# Reshaping a minibinder against a Campylobacterales esterase

The target is an esterase from Campylobacterales: MIIYIHGFASCGFGSKAQKFKEYFEEEIITISLPTIPNLAIDTLEQIIEFSLNKDENVYLIGSSLGGFYGLYLANKYDLKAVLINPAVNPWNTLHRYEGVEFVTNYYDNSRFEFTQSHINSLKNYKVEDLKNPQNFITLLQEEDEVLDFNEAAIKLEDTELIVEEGGSHSFDGIERYFRKINSFFSF

The starting design is a 64-residue minibinder: SKYKVNLNMTADEIIELMAEAYRDGDSKGLRQVYADFQEQFPDASDEDKEEVKDALETMEINQQ

Computed backbone of the complex, before any changes:
Amino acid sequence: MIIYIHGFASCGFGSKAQKFKEYFEEEIITISLPTIPNLAIDTLEQIIEFSLNKDENVYLIGSSLGGFYGLYLANKYDLKAVLINPAVNPWNTLHRYEGVEFVTNYYDNSRFEFTQSHINSLKNYKVEDLKNPQNFITLLQEEDEVLDFNEAAIKLEDTELIVEEGGSHSFDGIERYFRKINSFFSF
Amino acid sequence: SKYKVNLNMTADEIIELMAEAYRDGDSKGLRQVYADFQEQFPDASDEDKEEVKDALETMEINQQ
């Protein structure tokens, strides 16, 4: 089973999640996560543990903040993961929401609080040492306008690191990697 | 462009047009709406400019 982990203020029915759903069909779930990090991690851990307890293989695909979660969970549970423009220091990127009354999810126009306490809680999921770097494919685009790609490239240098010239944070054309991802997960 | 900016649009209407491009996964369309807003609304209030810019940044951080 593949779990697609979406980014901050996104959802499981967003455009990138739907691209993965079209390709992997019944092999992938694209759930909408709670916005609060501790609740998002608890949700993902329950799904991972439920599947592992049934002797099912679990694989992760994470984008942006979902890449940060995917890195932590794959390292913790010894899983293969594909990380797409992953955040590795999300507390730096998300600090801009400190003092903002509400954040809008533009997929459904819902609004939520994201506090300094929530931002700080992300540090509980920081990976210091990768147990099995060979379990990871890291996909970066140099022109990512949201994240400094060098941060992920340095932290994840021992993984299968693929850095494309140009691009953007949205990683347009991710479909180019679908066959590689499929082979990596042994489908 | 599928996402056409008109001079009579409010900031909220601009943001909704950006959100349509965003939900469609059209990153180029999203950025083009913002660029057209900047070009066609140079006299927008600072509050409106900030609101539209914050929406763009939130959509860009929300990597699908």

Every structure here, like every gain, loss or tie, is a computational estimate rather than a measurement.

The site consists largely of loops. The binder's first helix lies against the target's Tyr106 and Tyr107, and its second meets a polar patch of Glu145, Ser170 and Asp172. Its third helix touches the target's Arg96, Tyr97, Tyr106, Phe8 and Ala9 before ending in a short tail.

Each design is made from the baseline, the best binder so far.

## E57N

Glu57, on the binder's third helix, rests against target Arg96 and forms a salt bridge with it. Carrying E57N, the binder is predicted to hold about as well as the baseline, which stays. Asn57 still leans on the arginine, suggesting that the charge pairing adds little.

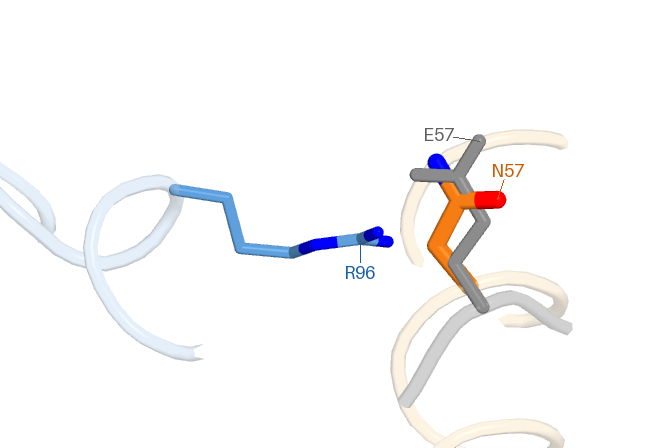
E57N beside target Arg96, with the old side chain in gray, the new one in orange and the target in blue. Only one of the repeated predictions is pictured each time, with dashes for its possible hydrogen bonds; the text follows the consensus of the predictions, so the two can differ.

## A55Y

Ala55, on the same helix, only grazes target Tyr106. Grafting A55Y onto the baseline loosens its predicted grip, and the swap is dropped. No reliable bound arrangement emerges, perhaps because a tyrosine ring needs more room than this position offers.

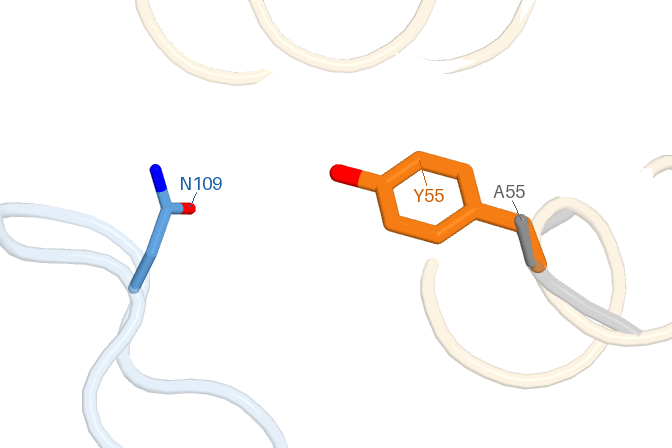
A55Y with target Asn109, the old binder overlaid on the new pose.

## I15L, E16H and Q64Y

On the first helix, Ile15 sits against target Tyr106 and Glu16 brushes target Asn109. The binder's last residue, Gln64, lightly touches the target around Ser10, Lys16 and Ser63. This variant is predicted to lower affinity and is set aside. Its placement is uncertain, and no single swap can take the blame.

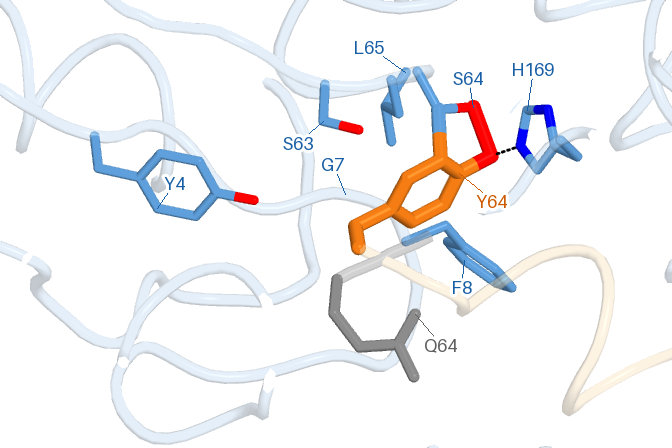
Q64Y among target residues including Tyr4, Phe8, Ser64 and His169.

## R23L, N62L and Q63R

Binder Arg23 hydrogen-bonds to the backbone of target Tyr106 and lies against Tyr107. Asn62, ending the third helix, touches target Phe8 and Ala9 and bonds to the latter's backbone, while the tail's Gln63 meets target Ser64 and Ser170.

Against the baseline, this trio is expected to lose on binding, so it is discarded. It has no dependable pose to inspect. Leucine side chains cannot make either hydrogen bond, which may contribute.

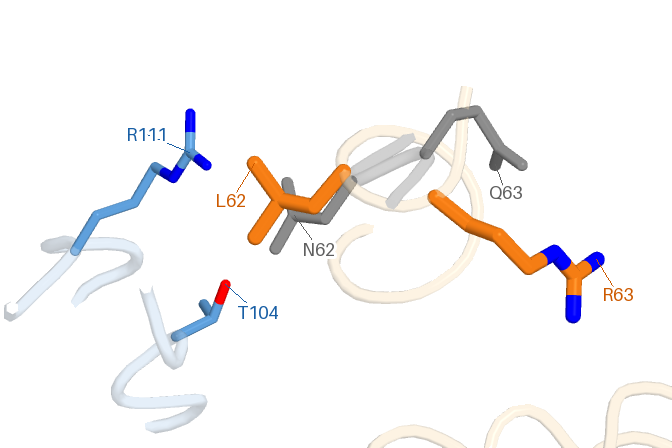
Q63R and N62L with target Thr104 and Arg111, the old binder overlaid on the new pose.

## L7P, M59I and E60Q

Leu7 lies in a binder loop with no lasting target contact. On the third helix, Met59 touches target Tyr106, and Glu60 sits near another negative charge, target Glu145. The binder with all three swaps roughly matches the baseline in predicted binding and is not kept. Ile59 preserves the tyrosine contact, and Gln60 meets the glutamate without charge repulsion, for no evident net gain.

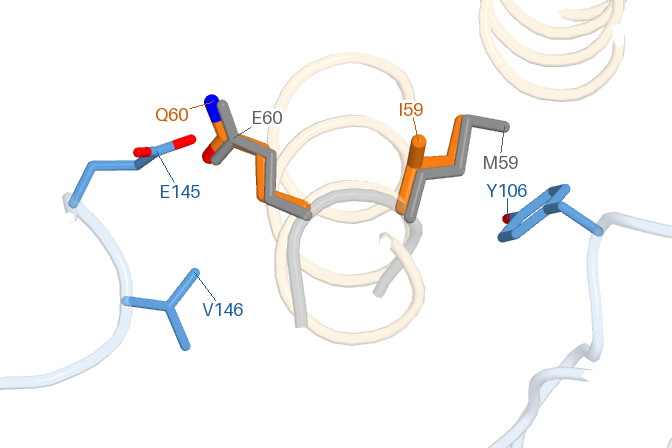
E60Q and M59I with target Tyr106, Glu145 and Val146.

## R31Y

Arg31, on the second helix, forms a salt bridge with target Glu145. Carrying R31Y, the design is expected to bind much like the baseline, which stands. Tyr31 only skims the glutamate, and binder Ser27 loses its hydrogen bond to target Ser170. These polar links appear dispensable, possibly because water is a comparable partner.

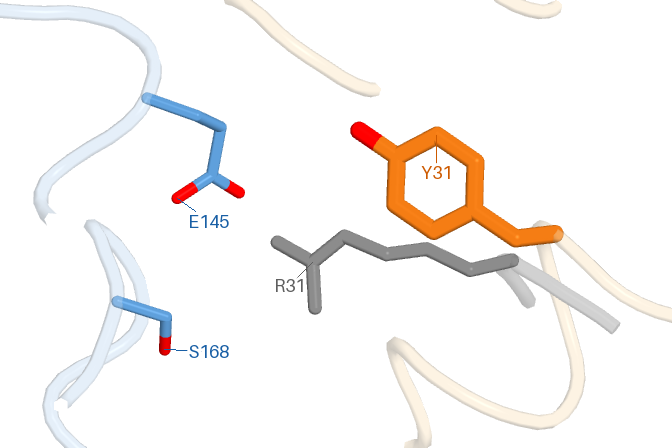
R31Y near target Glu145 and Ser168.

## N62A

Binder Asn62 contacts target Phe8 and Ala9, with a hydrogen bond to the Ala9 backbone. Grafting N62A onto the baseline greatly improves its predicted grip, and this design becomes the new baseline.

Ala62 keeps just the packing against target Ala9, so its own contacts don't explain the gain. Alanine favors helices, and its small methyl group may let the helix end settle against the target loop. A need for small size would also fit the earlier loss with leucine here, though that design had other swaps.

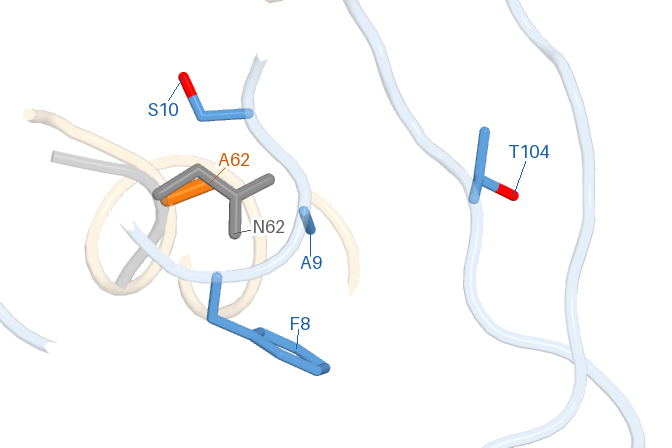
N62A beside target Phe8, Ala9, Ser10 and Thr104.

## E60K

Binder Glu60 still lies near target Glu145, and this swap reverses its charge. Variant E60K is predicted to preserve affinity and is not adopted. Lys60 rests against the glutamate without forming a salt bridge, while binder Glu57 loses its bridge to target Arg96. Nearby opposite charges do not guarantee a gain.

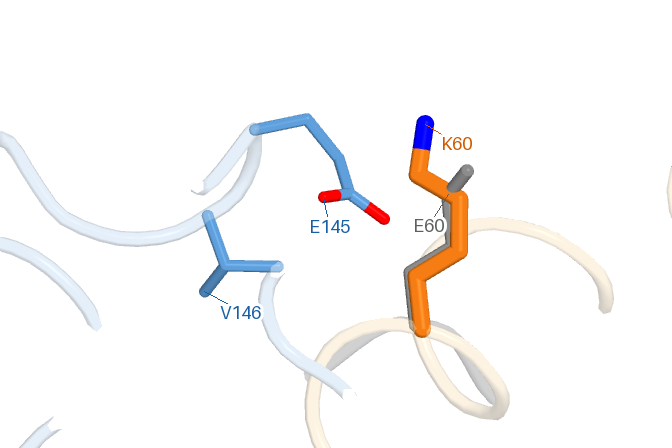
E60K with target Glu145 and Val146.

## E60Q, A62N and Q64P

Binder Glu60 neighbors target Glu145, binder Ala62 touches target Ala9, and the terminal Gln64 brushes target residues including Gly7, Ser10 and Lys16. Against the baseline, this combination loses heavily on predicted binding and is dropped.

Gln60 touches target Glu145, Asn62 again meets target Phe8 and Ala9, and the backbone of Pro64 hydrogen-bonds to target Lys16. Undoing N62A is the natural suspect, although a rigid proline in the tail could also cost something.

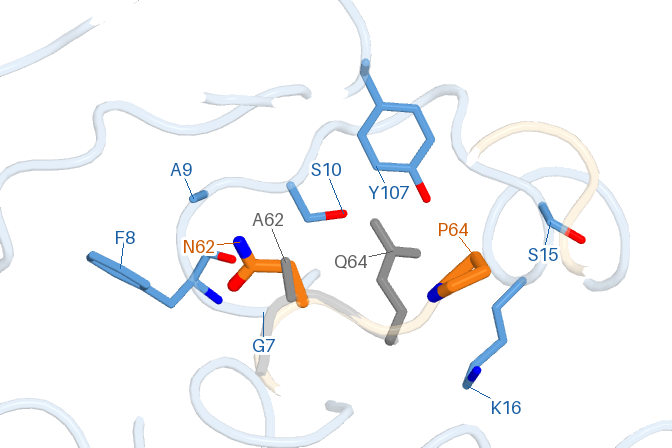
Q64P and A62N with target residues including Phe8, Ala9, Ser10 and Lys16.

## A19Q

Ala19, on the first helix, sits against target Tyr106. The binder with A19Q about equals the baseline in computed binding, so alanine stays.

Gln19 keeps that contact and adds hydrogen bonds to the target's Tyr106 backbone and Asn109. Binder Arg23 gains a bond to the backbone of target Tyr107, and binder Ala55 settles against target Tyr106 as binder Ile15 loses its packing there. The new bonds may only repay the cost of pulling polar groups out of water.

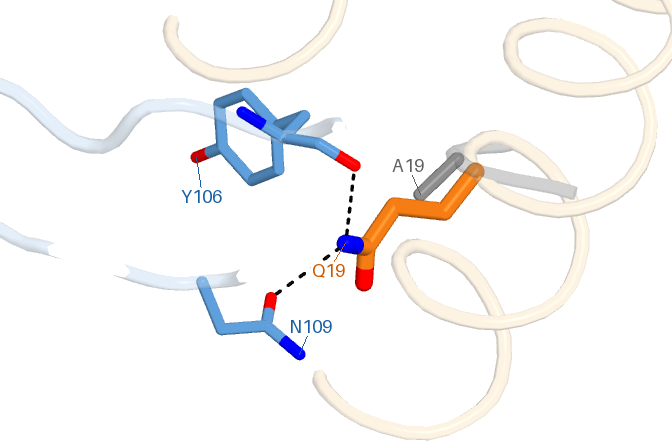
A19Q beside target Tyr106 and Asn109.

## Y22F

Tyr22, also on the first helix, lies against target Tyr106 and Tyr107. Carrying Y22F, the design is predicted to be a stronger binder and becomes the baseline. Phe22 touches the same two rings. Only the hydroxyl has gone, so a plausible reading is that it was partly buried without a good hydrogen-bond partner.

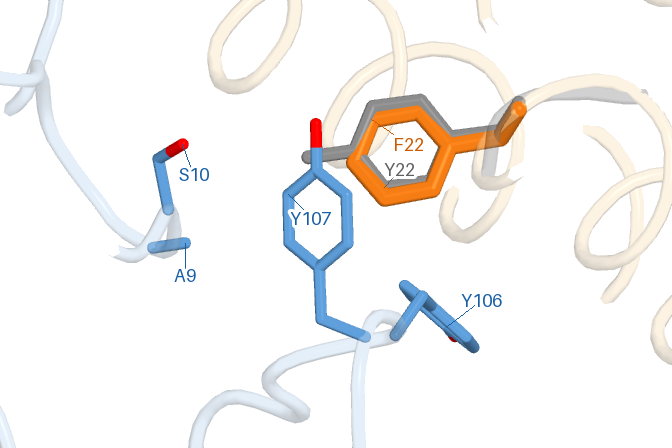
Y22F with target Tyr106, Tyr107, Ala9 and Ser10.

## I61L

Ile61, on the third helix, nestles among target Phe8, Tyr97 and Val146, and its backbone hydrogen-bonds to target His169. Grafting I61L onto the baseline leaves its modelled grip about the same, and isoleucine remains. Leu61 retains those contacts and also reaches target Leu94. This greasy patch seems to accept either shape.

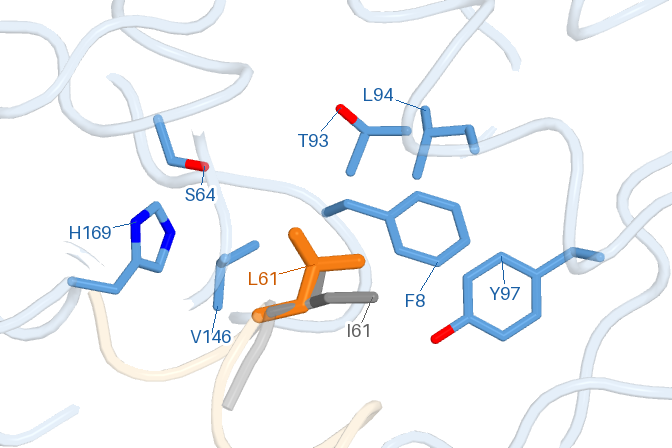
I61L among target residues including Phe8, Leu94, Tyr97 and Val146.

## E20Q

Glu20, on the first helix, has no persistent contact with the target. Variant E20Q is computed to be affinity-preserving and is not carried forward. Gln20 finds no steady partner either, which probably explains the tie.

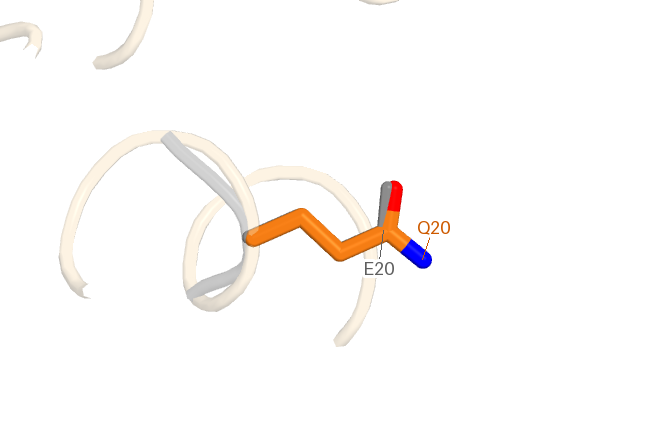
E20Q, with no target residue close enough to draw.

## F22I, R23S and M59Y

Binder Phe22 and Arg23 both engage target Tyr106 and Tyr107, and binder Met59 touches the first of those rings. Against the baseline, this design is predicted to lose by a wide margin and is discarded. It cannot be placed on the target with confidence. Disturbing several partners of the tyrosine pair at once may dismantle an anchor, but each swap's share is unknown.

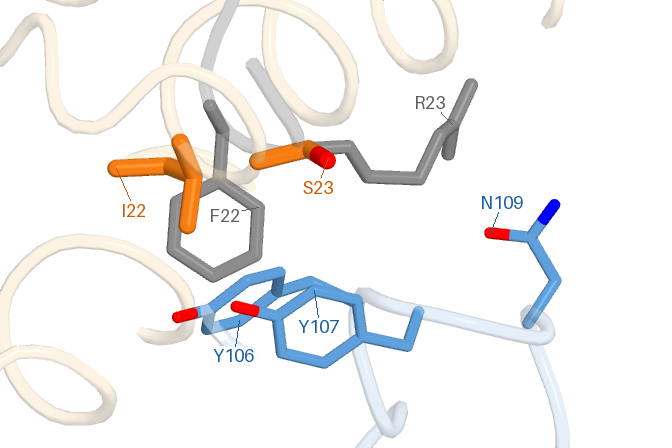
R23S and F22I with target Tyr106, Tyr107 and Asn109.

## N6R

Asn6 occupies a binder loop and has no stable target contact. The binder with N6R is expected to match the baseline, which is retained. Arg6 also stays unengaged, so its added charge seems to matter little.

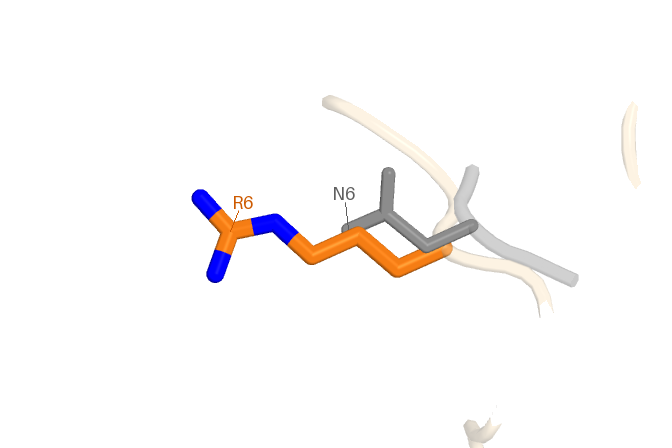
N6R, with no target residue near enough to show.

## E60K alongside Phe22 and Ala62

The charge reversal at binder Glu60, near target Glu145, returns on a baseline that now includes Y22F. Carrying E60K, the binder again shows no clear change in predicted strength, and Glu60 stays. Lys60 only grazes target Glu145, Val146 and His169, and the bridge from binder Glu57 to target Arg96 is lost again. Any relief from repulsion appears small or offset.

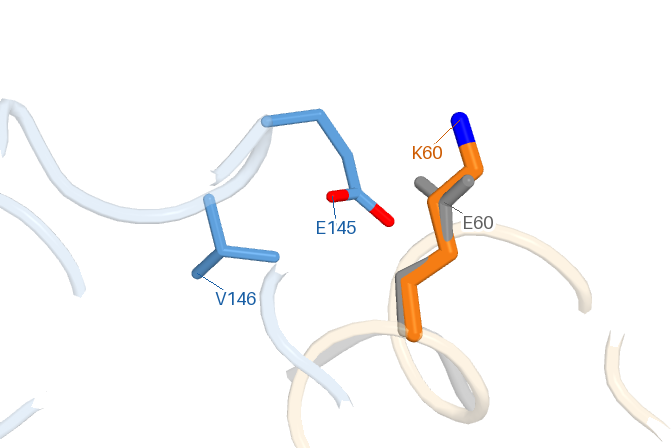
E60K beside target Glu145 and Val146.

## F22M, E57Y and Q64T

Binder Phe22 touches the target's tyrosine pair, and binder Glu57 bridges to target Arg96. The terminal Gln64 now rests on target His6 and hydrogen-bonds to the target's Gly7 backbone and Ser10. Grafting these swaps onto the baseline improves its predicted grip, and all three are kept.

Met22 maintains the tyrosine contacts, and Tyr57 lies against the arginine without a salt bridge. Thr64 keeps both hydrogen bonds, adds one from its backbone to target Ser10, and fits against target Gly7, Ser63 and Ser64. Binder Ala62 gains packing and a backbone bond with target Ser10, while binder Glu60 comes to rest on target Glu145. The shorter threonine may seat the tail more snugly, but no design separates its effect from the other two.

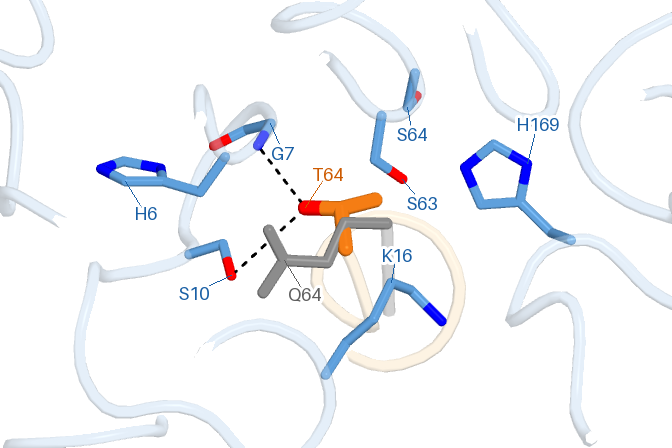
Q64T among target residues including Gly7, Ser10, Ser63 and Ser64.

## S27A

Ser27, on the second helix, hydrogen-bonds to target Asp172. Variant S27A is predicted to leave affinity about level, so serine stays. Ala27 only brushes target Ser170 and Asp172, and the backbone of binder Thr64 trades its bond to target Ser10 for one to target Tyr4. The serine's bond apparently contributes little.

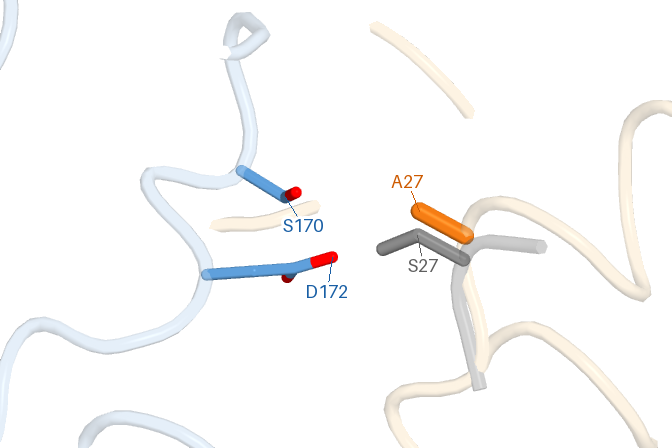
S27A near target Ser170 and Asp172.

## The resulting binder

The best design overall carries Y22M (by way of Y22F), E57Y, N62A and Q64T. It has a confidently modelled interface and is predicted to bind far better than the start.

Its sequence is: SKYKVNLNMTADEIIELMAEAMRDGDSKGLRQVYADFQEQFPDASDEDKEEVKDALYTMEIAQT

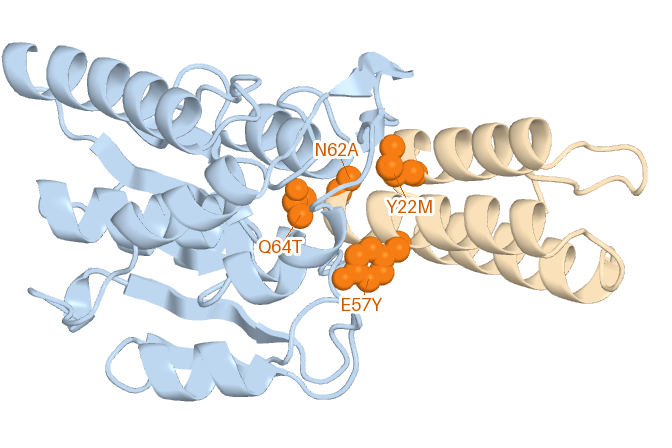
The whole final complex, with the target in pale blue, the binder in pale orange and side chains that differ from the start as orange spheres.

## What this target wants from a binder

The predictions most clearly favor a small residue, alanine, at binder position 62, against target Ala9 and Ser10. Beside it, position 61 suits isoleucine or leucine for the patch of target Phe8, Tyr97 and Val146.

They also favor a largely nonpolar cradle for target Tyr106 and Tyr107, built from binder positions 15, 19, 22, 55, 58 and 59, with binder Arg23 bonding to the target backbone. At position 22, phenylalanine is preferred to tyrosine. Methionine there, tyrosine at 57 and a compact, hydrogen-bonding threonine at 64 are supported only as a set.

Adjusting charges and polar contacts at binder positions 19, 27, 31 and 60, or simply removing the charge at 57, brings little predicted benefit. The predictions argue against a bulky ring at 55 and asparagine at 62. More tentatively, since these swaps came in groups, they discourage replacing binder Arg23 or ending the tail with tyrosine or proline.